Designing a nanobody against a Bradyrhizobium transglycosylase-like protein

The target is a Bradyrhizobium transglycosylase-like protein with an SLT domain, possibly shown only in part: MAGVDDIIARESAGDPNATNSRSSAGGLGQFIDSTWLDMLQRHRPDLLQGRSRADLLQLKFDPQLSKDMTAAYAADNNAVLSKAGIPITPGATYLAHFAGPQGAVNVMNADPATPVSAILDRSAITSNPFLRNMSAADLRAWADGKKSQKGTKPTQGPVPDTVPTPELGNIFAQLAPVSLPALTVPSAQPQLATPLVGSGPTFSYIPELLKRQKALS

The starting binder is a 120-residue nanobody: DVQLVESGGGLVQAGGSLGLSCAASGTTLSRNTWGWYRQAPGKQREMVATSFGETYADYADSAKGRFTISRDNAKNTVYLQMNSLKPEDTAVYYCNYESAESRLSAPDYWGQGTQVTVSS

Folding the sequences together gives this model.
């Protein structure tokens, strides 16, 4: 497996508690909430038993599970890339982790001069301001690690902070069925767990939430 | 361009039932998170029920045993069946849809809200 340790290093610097001030991304693989829940449903449906949504989201901070889900996501994404005729390279695998498998296909197939803002969703640009002035060629090169110096475009702005720390590495370690010994099934009814409503599902994205709320008003 | 269409709100007597629905149009995304939230006057918006994948559901304590979320993935539609309604359930109910398509973004969409009023 190429790139799982490298994806983790790039996404979180190996910090299993990493968070992101611009999104719900968290843990070693920096999965946002919706992608994390989708990955659990697809690869570890056993973990859904007896856990509230809040508990499931907390699992992204388990180091072994997060590593295993990063490997599973890379494998799933590589299948999509292969079906689209895109060679499987560490850069393409990382791009699919970063932008999603369809986003990666779209970027890889775009004319090199195409602005990334014409390829990826507006919310992706808002959450990742360094993309605003990139072309498809720039993003492909960035994913390949040709601009892998720490503190380059991916950390954007005069930002001394380490909140987003994407890095590119190598090695798909292994996809193991994950048993979470400390977090294994409580077997209780999942409906008894607390909801996520306390913090509001969108406060991590205040600027983006305000745009969507204005559309609703 | 995703739009959420809510229906089913209204006035109902305490102890009654009401069914809400919410459909997303403009998407073919199959891996989605759905939720029902509500906001009573003077309170913060709170989750009532959530669903993702084929079978997962979670509920606020106040809704457990009385409310049931269900979904039709082929129509990108989620439902909330509300039974044994109480005056405390009076609120504007909002549908929420959150795409799992990209690690980078979590575009989430909200319906306009539908008023549910439970009279004594």
């Amino acid at each position: 497996m190429a790139g799982v340790d490298d994806i983790i290093a790039r996404e979180s610097a190996g910090d299993p508690n990493a968070t992101n001030s611009r999104s719900s991304a968290g843990g070693l693989g920096q999965f946002i909430d919706s992608t994390w829940l989708d990955m659990l449903q697809r690869h570890r449906p056993d973990l859904l038993q007896g856990r509230s949504r809040a508990d499931l989201l907390q699992l992204k901070f388990d180091p072994q599970l997060s590593k295993d889900m990063t490997a599973a996501y890379a494998a799933d994404n590589n299948a999509v890339l292969s079906k689209a005729g895109i060679p499987i390279t560490p850069g393409a695998t990382y791009l699919a982790h970063f932008a999603g498998p369809q986003g990666a296909v779209n970027v890889m197939n775009a004319d090199p001069a195409t602005p990334v803002s014409a390829i990826l969703d507006r919310s992706a640009i808002t959450s990742n301001p360094f993309l605003r002035n990139m072309s498809a060629a720039d993003l492909r090169a960035w994913a390949d690690g040709k601009k892998s110096q720490k503190g380059t475009k991916p950390t954007q702005g005069p930002v001394p902070d380490t909140v987003p720390t994407p890095e590119l590495g190598n090695i798909f370690a292994q996809l193991a069925p994950v048993s979470l010994p400390a977090l294994t099934v409580p077997s209780a009814q999942p409906q008894l767990a607390t909801p996520l409503v306390g913090s509001g599902p969108t406060f991590s994205y205040i600027p983006e939430l305000l745009k969507r709320q204005k559309a609703l008003s | 361009d995703v739009q959420l269409v809510e229906s089913g709100g209204g006035l109902v007597q305490a102890g009654g039932s009401l069914g809400l629905s919410c459909a997303a149009s403009g998407t073919t995304l199959s891996r989605n998170t759905w939720g029902w939230y509500r906001q009573a006057p003077g309170k913060q918006r709170e989750m009532v029920a959530t669903s993702f994948g084929e079978t997962y559901a979670d509920y606020a304590d106040s809704a457990k045993g009385r409310f049931t979320i269900s979904r039709d993935n082929a129509k990108n539609t989620v439902y909330l069946q509300m039974n044994s309604l109480k005056p405390e359930d009076t609120a504007v109910y909002y549908c929420n849809y959150e795409s799992a398509e990209s690690r980078l973004s979590a575009p989430d969409y909200w319906g306009q809200g539908t008023q549910v009023t439970v009279s004594s």

The site is largely helical. On one side, target L37, L48 and L56 form a hydrophobic patch near R53, which the binder meets with CDR2. Binder CDR3 reaches past target S34 and T35 toward Q30, F98 and A124, while CDR1 forms a salt bridge with target D38.

Numbering is sequential along each chain and follows no antibody scheme, and every change is made in the binder. All structures and outcomes are computed predictions, untested by experiment.

1. Y56W enlarges a CDR2 tyrosine that rests on target L48 and L56 and hydrogen-bonds to the backbone of R51 and R53. As a variant of the starting design, Y56W is a weaker predicted binder. Tryptophan keeps both leucine contacts and touches target S52 and R53, but bonds to the L48 backbone instead. The extra surface apparently cannot replace tyrosine's hydrogen bonds.

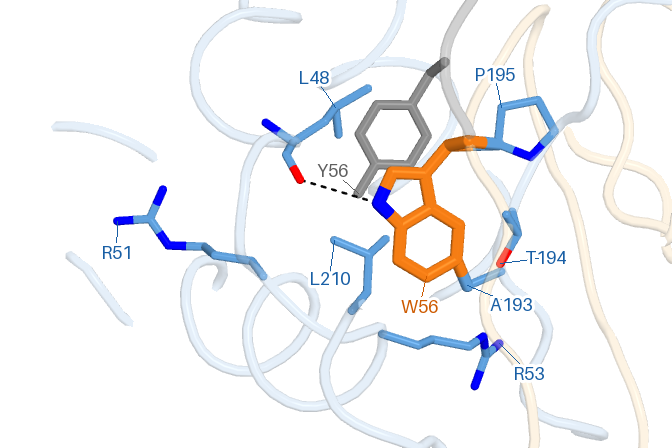
Y56W is shown with the old side chain gray, the new one orange, and target residues, including L48, R51 and R53, blue. The close-ups each come from a single predicted structure, whose polar contacts are dashed; the text counts only contacts that most of the models share.

2. S99G removes the side chain of a CDR3 serine whose backbone hydrogen-bonds to target S34. Next to the running best, this variant is predicted to bind worse. The bond survives and contacts appear elsewhere, including a salt bridge from binder E98 to target K211, so the contacts do not explain the loss. Glycine may make the loop too flexible.

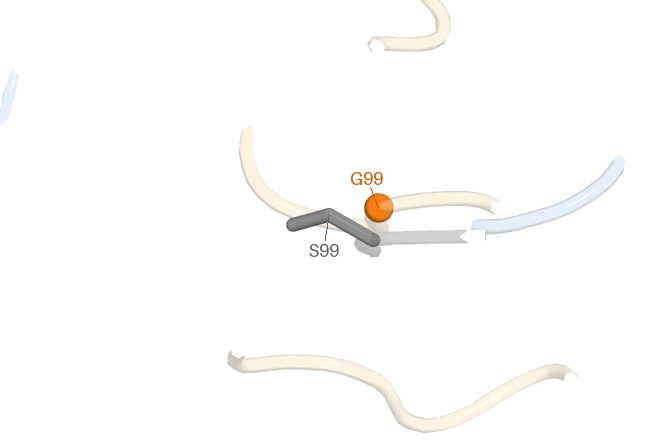
S99G is shown with no target residue close enough to draw.

3. Y59R replaces a CDR2 tyrosine with no lasting target contact, and L104N replaces a CDR3 leucine lying against target F98 and A124. With both changes, predicted binding goes down. Binder R59 finds no steady partner, while N104 touches target F98 and bonds to its backbone but leaves A124. Lost hydrophobic packing is a plausible cause, though neither change is isolated.

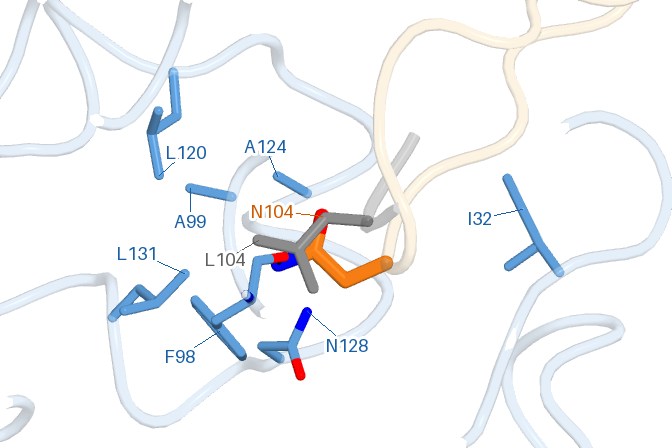
L104N is shown among target residues including F98, A99, A124 and N128.

4. Y56H puts a smaller ring in place of the tyrosine that spans target L48, L56 and the backbone of R51 and R53. Predicted binding after this change is sharply reduced. The binder cannot be placed reliably, so no new contacts can be described. Histidine may be too short to bond where the tyrosine hydroxyl does.

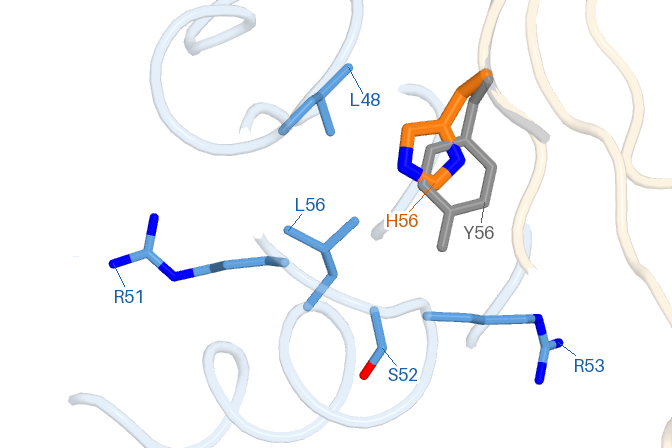
Y56H is shown with target L48, R51, S52, R53 and L56.

5. R103N shortens and neutralizes a CDR3 arginine that forms a salt bridge with target E11, bonds to the Q30 backbone and leans on Q30 and F98. Against the target, this variant is predicted to perform better than the running best, and it is carried forward. Asparagine sits against target F31 and hydrogen-bonds to the backbone of I32 and H97. A compact amide seems to suit these backbone groups better than a long, charged chain.

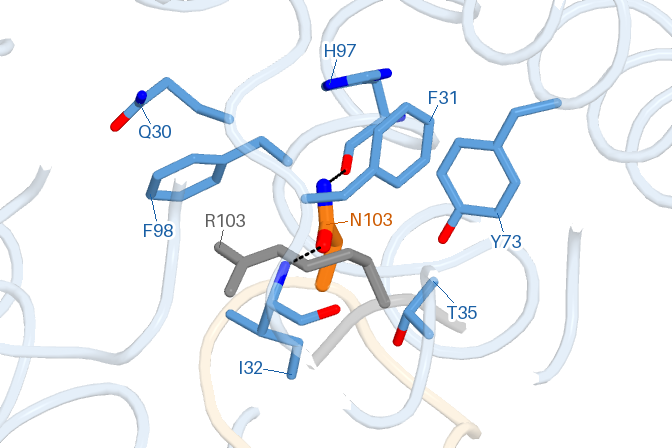
R103N is shown among target residues including Q30, F31, I32, H97 and F98.

6. A57V adds bulk to a CDR2 alanine that touches target Y205 in the running best. The prediction here is that binding is flat, so alanine stays. Valine makes no steady target contact, which suggests that the touch on Y205 contributes little.

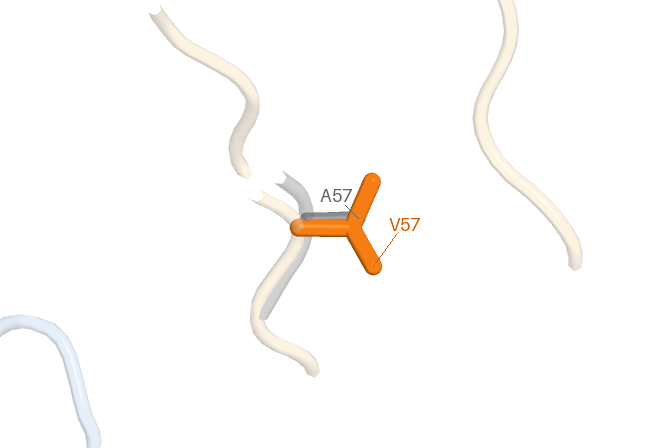
A57V is shown with the old binder laid onto the new pose and no target residue near enough to draw.

7. N103R restores arginine where asparagine meets target F31, I32 and H97. Alongside it, L104I reshapes the leucine that contacts target F98, A99 and A124 and shares a main-chain hydrogen bond with F98. This variant of the running best is a weaker predicted binder. Arginine regains target E11 and Q30, while isoleucine keeps the packing but loses the main-chain bond. Design 5 suggests that arginine accounts for at least part of the loss; isoleucine's share is unknown.

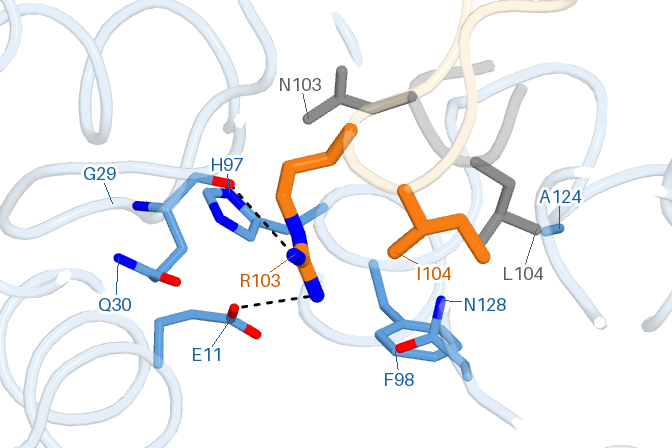
N103R and L104I are shown among target residues including E11, Q30, H97, F98 and A124.

8. N103K places lysine where asparagine touches target F31 and bonds to the backbone of I32 and H97. Next to the running best, it is expected to bind worse. Like arginine, lysine reaches target E11 and the Q30 backbone, and binder L104 loses its main-chain bond to target F98. Long, positive side chains seem to gain the salt bridge at the expense of the loop's close fit.

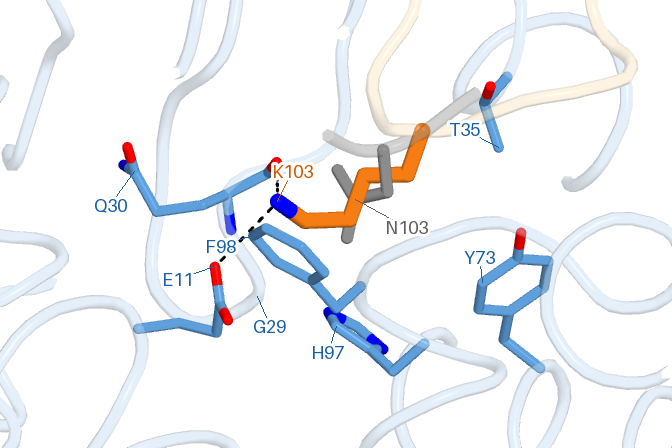
N103K is shown among target residues including E11, Q30, H97 and F98.

9. Y56R exchanges the tyrosine on target L48, L56, R51 and R53 for arginine. Predicted binding stays put, and tyrosine is kept. Arginine bonds to the backbone of target L48 and R51. CDR2 loses other contacts, while binder T33 and E98 gain bonds to target S34, which may compensate. Tyrosine and arginine both reach the target R51 backbone, so a well-placed hydrogen-bond donor may matter more here than a ring.

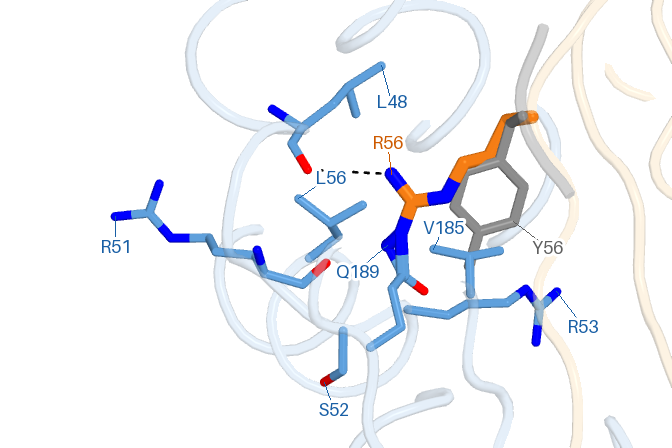
Y56R is shown among target residues including L48, R51, R53 and L56.

10. T33V swaps a hydroxyl for a methyl group on a CDR1 residue with no steady target contact. Predicted binding after this change is improved, and the design becomes the running best. Valine settles against target S34 and L37, probably extending the hydrophobic contact with almost no change in side-chain size.

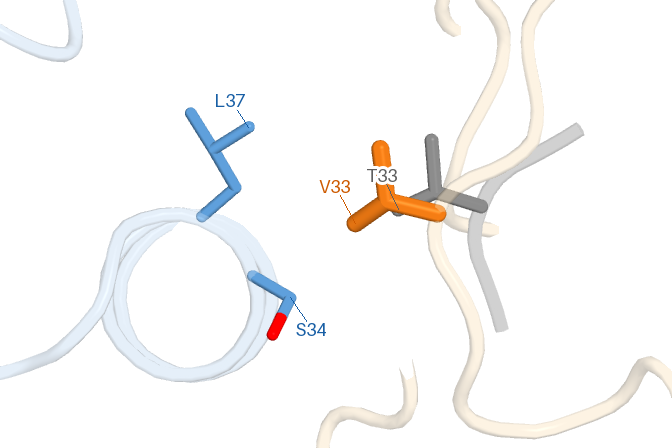
T33V is shown with target S34 and L37.

11. P107T replaces a CDR3 proline that rests against target S123. The variant is predicted to perform on par with the running best, which stays as it is. Threonine hydrogen-bonds to the same serine, apparently trading one modest contact for another.

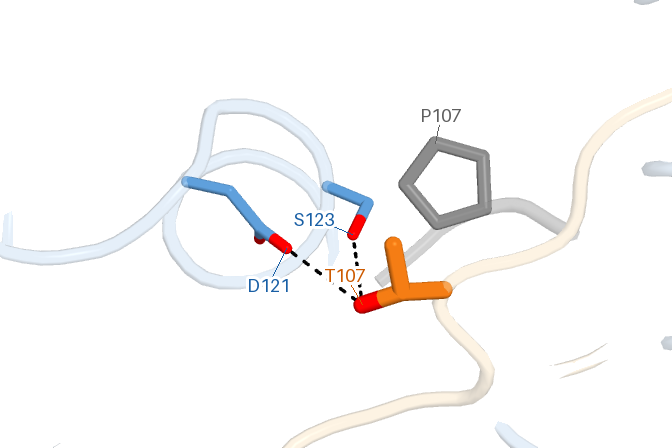
P107T is shown with target D121 and S123, the old binder laid onto the new pose.

12. Y109F removes the hydroxyl from a CDR3 tyrosine with no lasting target contact. The computed call is that binding is flat, and the change is set aside. Phenylalanine also stays clear of the target. Binder P107 loses its touch on target S123, which therefore seems dispensable.

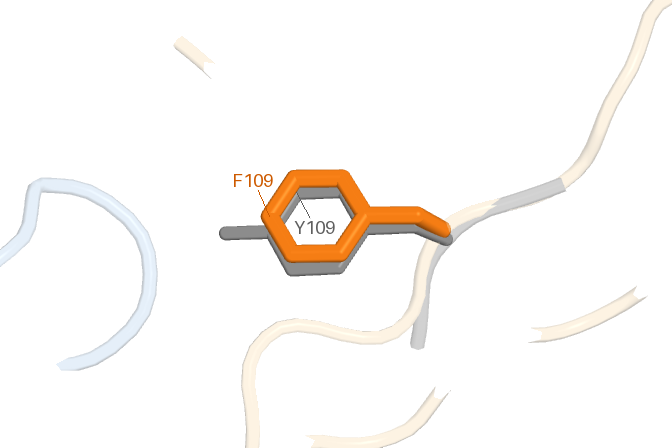
Y109F is shown with the old binder laid onto the new pose and no target residue within drawing range.

13. T50D introduces a negative charge where a CDR2 threonine lies against target R53. As a variant of the running best, it is a far weaker predicted binder. Yet both the new aspartate and binder E98 form salt bridges with target R53, so the contacts alone do not explain the result. Stripping water from a carboxylate and crowding two acids around one arginine may cost more than the bridges return.

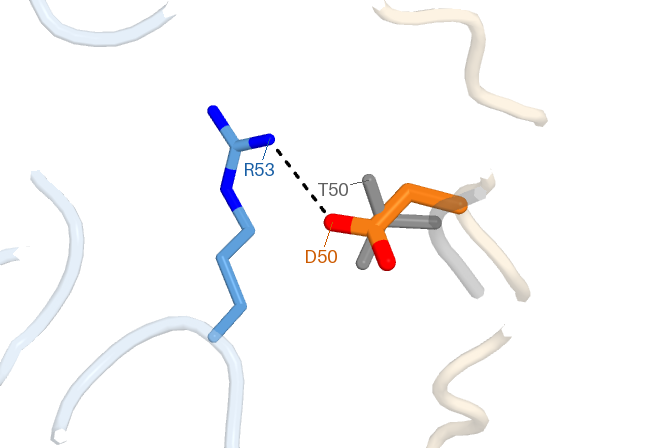
T50D is shown with target R53.

14. S99T adds a methyl group to the serine whose backbone bonds to target S34. Next to the running best, it is predicted to bind equally well, and serine stays. The bond persists, the backbone of binder E101 gains one to target Y73, and binder F52 leaves target L56. Taken with design 2, this suggests that a small side chain here helps hold the loop's shape.

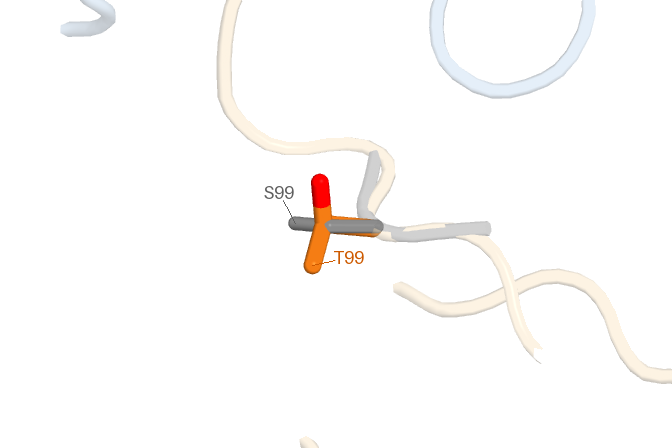
S99T is shown with no target residue close enough to draw.

15. Y109H puts histidine in place of the CDR3 tyrosine that has no steady partner on the target. Predicted binding holds level, and the running best is unchanged. Histidine finds no partner either, so this position probably lies outside the working interface.

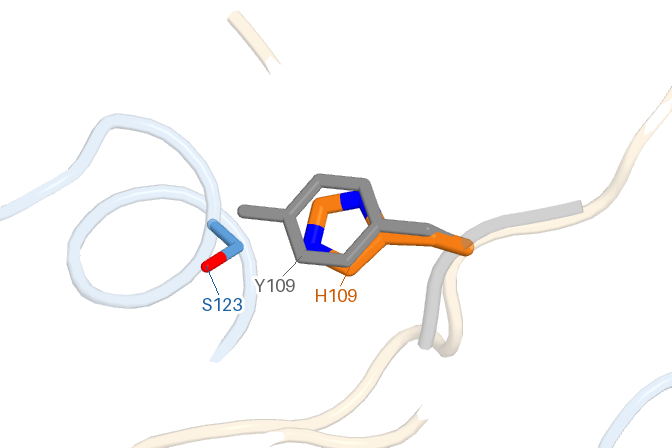
Y109H is shown with target S123.

16. R31K shortens a CDR1 arginine lying against the like-charged target R42. With it, N103D charges the asparagine that now touches target F31 and bonds to H97 and the backbone of Q30 and I32. Predicted binding after the pair is greatly reduced. Lysine only grazes target D38, and aspartate exchanges asparagine's contacts for a bond to target T35. A carboxylate cannot donate hydrogen bonds as an amide does, which is a likely cause, but R31K may also contribute.

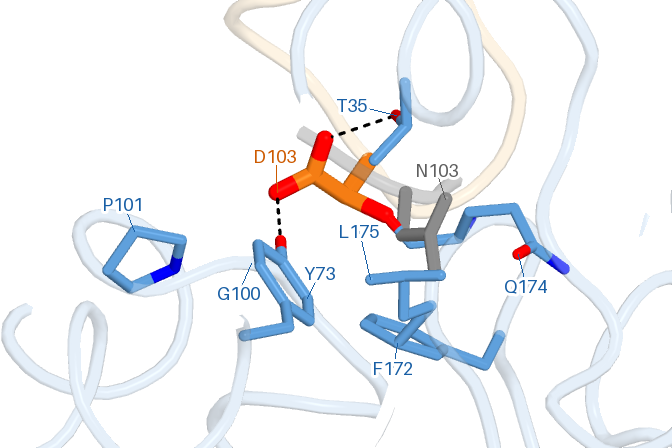
N103D is shown among target residues including T35, Y73, G100 and P101, the old binder laid onto the new pose.

17. E98P places proline early in CDR3, replacing a glutamate that only brushes target D33 and S34. The variant is predicted to perform far worse than the running best. Proline contacts target S34, but the binder adopts a different pose. Proline restricts the backbone and lacks an amide hydrogen, so it may distort the base of the loop.

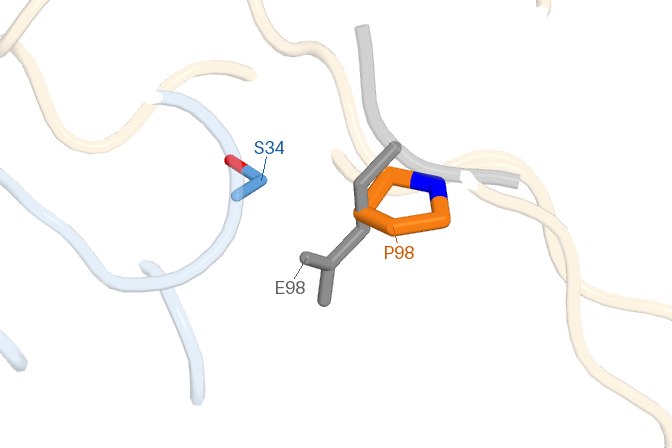
E98P is shown with target S34, the old binder laid onto the new pose.

18. S30G trims a CDR1 serine with no steady target contact, while P107T replaces the proline beside target S123. The computed call is that binding is up, and both changes are kept. Neither new residue holds a target contact. As the pose shifts, binder D1 forms a salt bridge with target R122 while nearing the like-charged D121, binder D58 leans on target R53, and binder N103 loses a bond to target H97. P107T alone is neutral in design 11, which points to S30G or the combination, perhaps acting through loop shape.

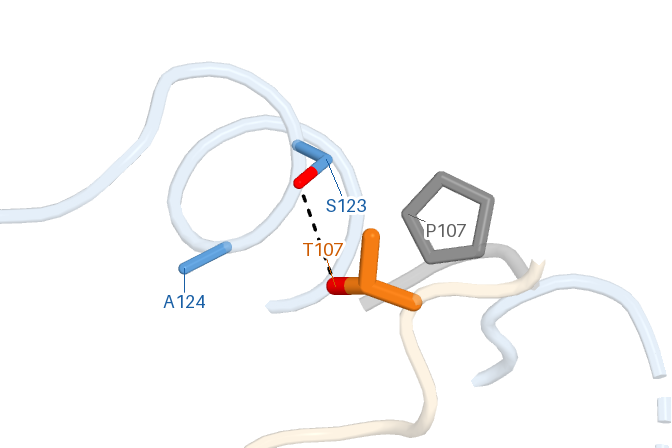
P107T is shown with target S123 and A124, the old binder laid onto the new pose.

Design 18 is the best overall. It carries S30G, T33V, R103N and P107T, has a confidently modelled interface, and is predicted to bind far better than the start.

Its sequence is: DVQLVESGGGLVQAGGSLGLSCAASGTTLGRNVWGWYRQAPGKQREMVATSFGETYADYADSAKGRFTISRDNAKNTVYLQMNSLKPEDTAVYYCNYESAESNLSATDYWGQGTQVTVSS

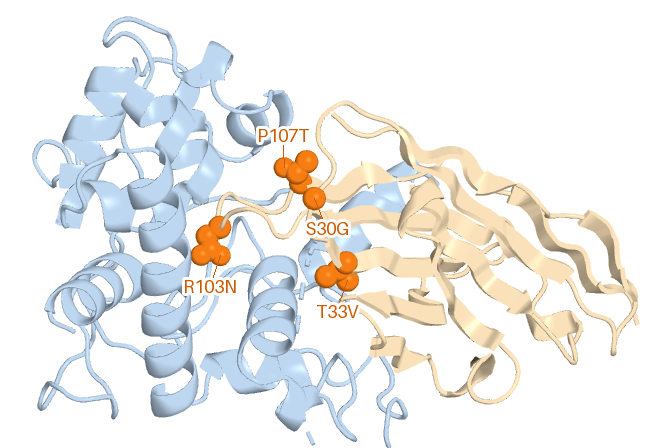
The whole final complex is shown with the target pale blue, the binder pale orange, and side chains that differ from the start as orange spheres.

The predictions favor a binder that combines hydrophobic packing with hydrogen bonds to the target's backbone. In CDR3, they favor a short, neutral amide at position 103, facing target F31, I32 and H97. Beside it, binder L104 covers target F98, A99 and A124, while the backbones of binder S99 and S102 hold target S34 and T35. Serine or threonine serves at 99.

Across the site, the favored design sets binder V33 against target L37, and binder F52 against target L37, Q41 and L48. Binder position 56 does best with a long hydrogen-bond donor, tyrosine or arginine. Binder T50 and D58 contact target R53, and binder R31 pairs with target D38. Binder positions 57, 107 and 109 tolerate the changes tried, and glycine at 30 is favored in the company of T107.

In the binder, the predictions argue against long, positive residues at 103, aspartate at 50, histidine or tryptophan at 56, proline at 98 and glycine at 99. Aspartate at 103 and replacements for L104 are also suspect, though tested only alongside other changes. At this site, an added salt bridge is a poor guide to predicted binding, and a close, uncharged fit appears to count for more.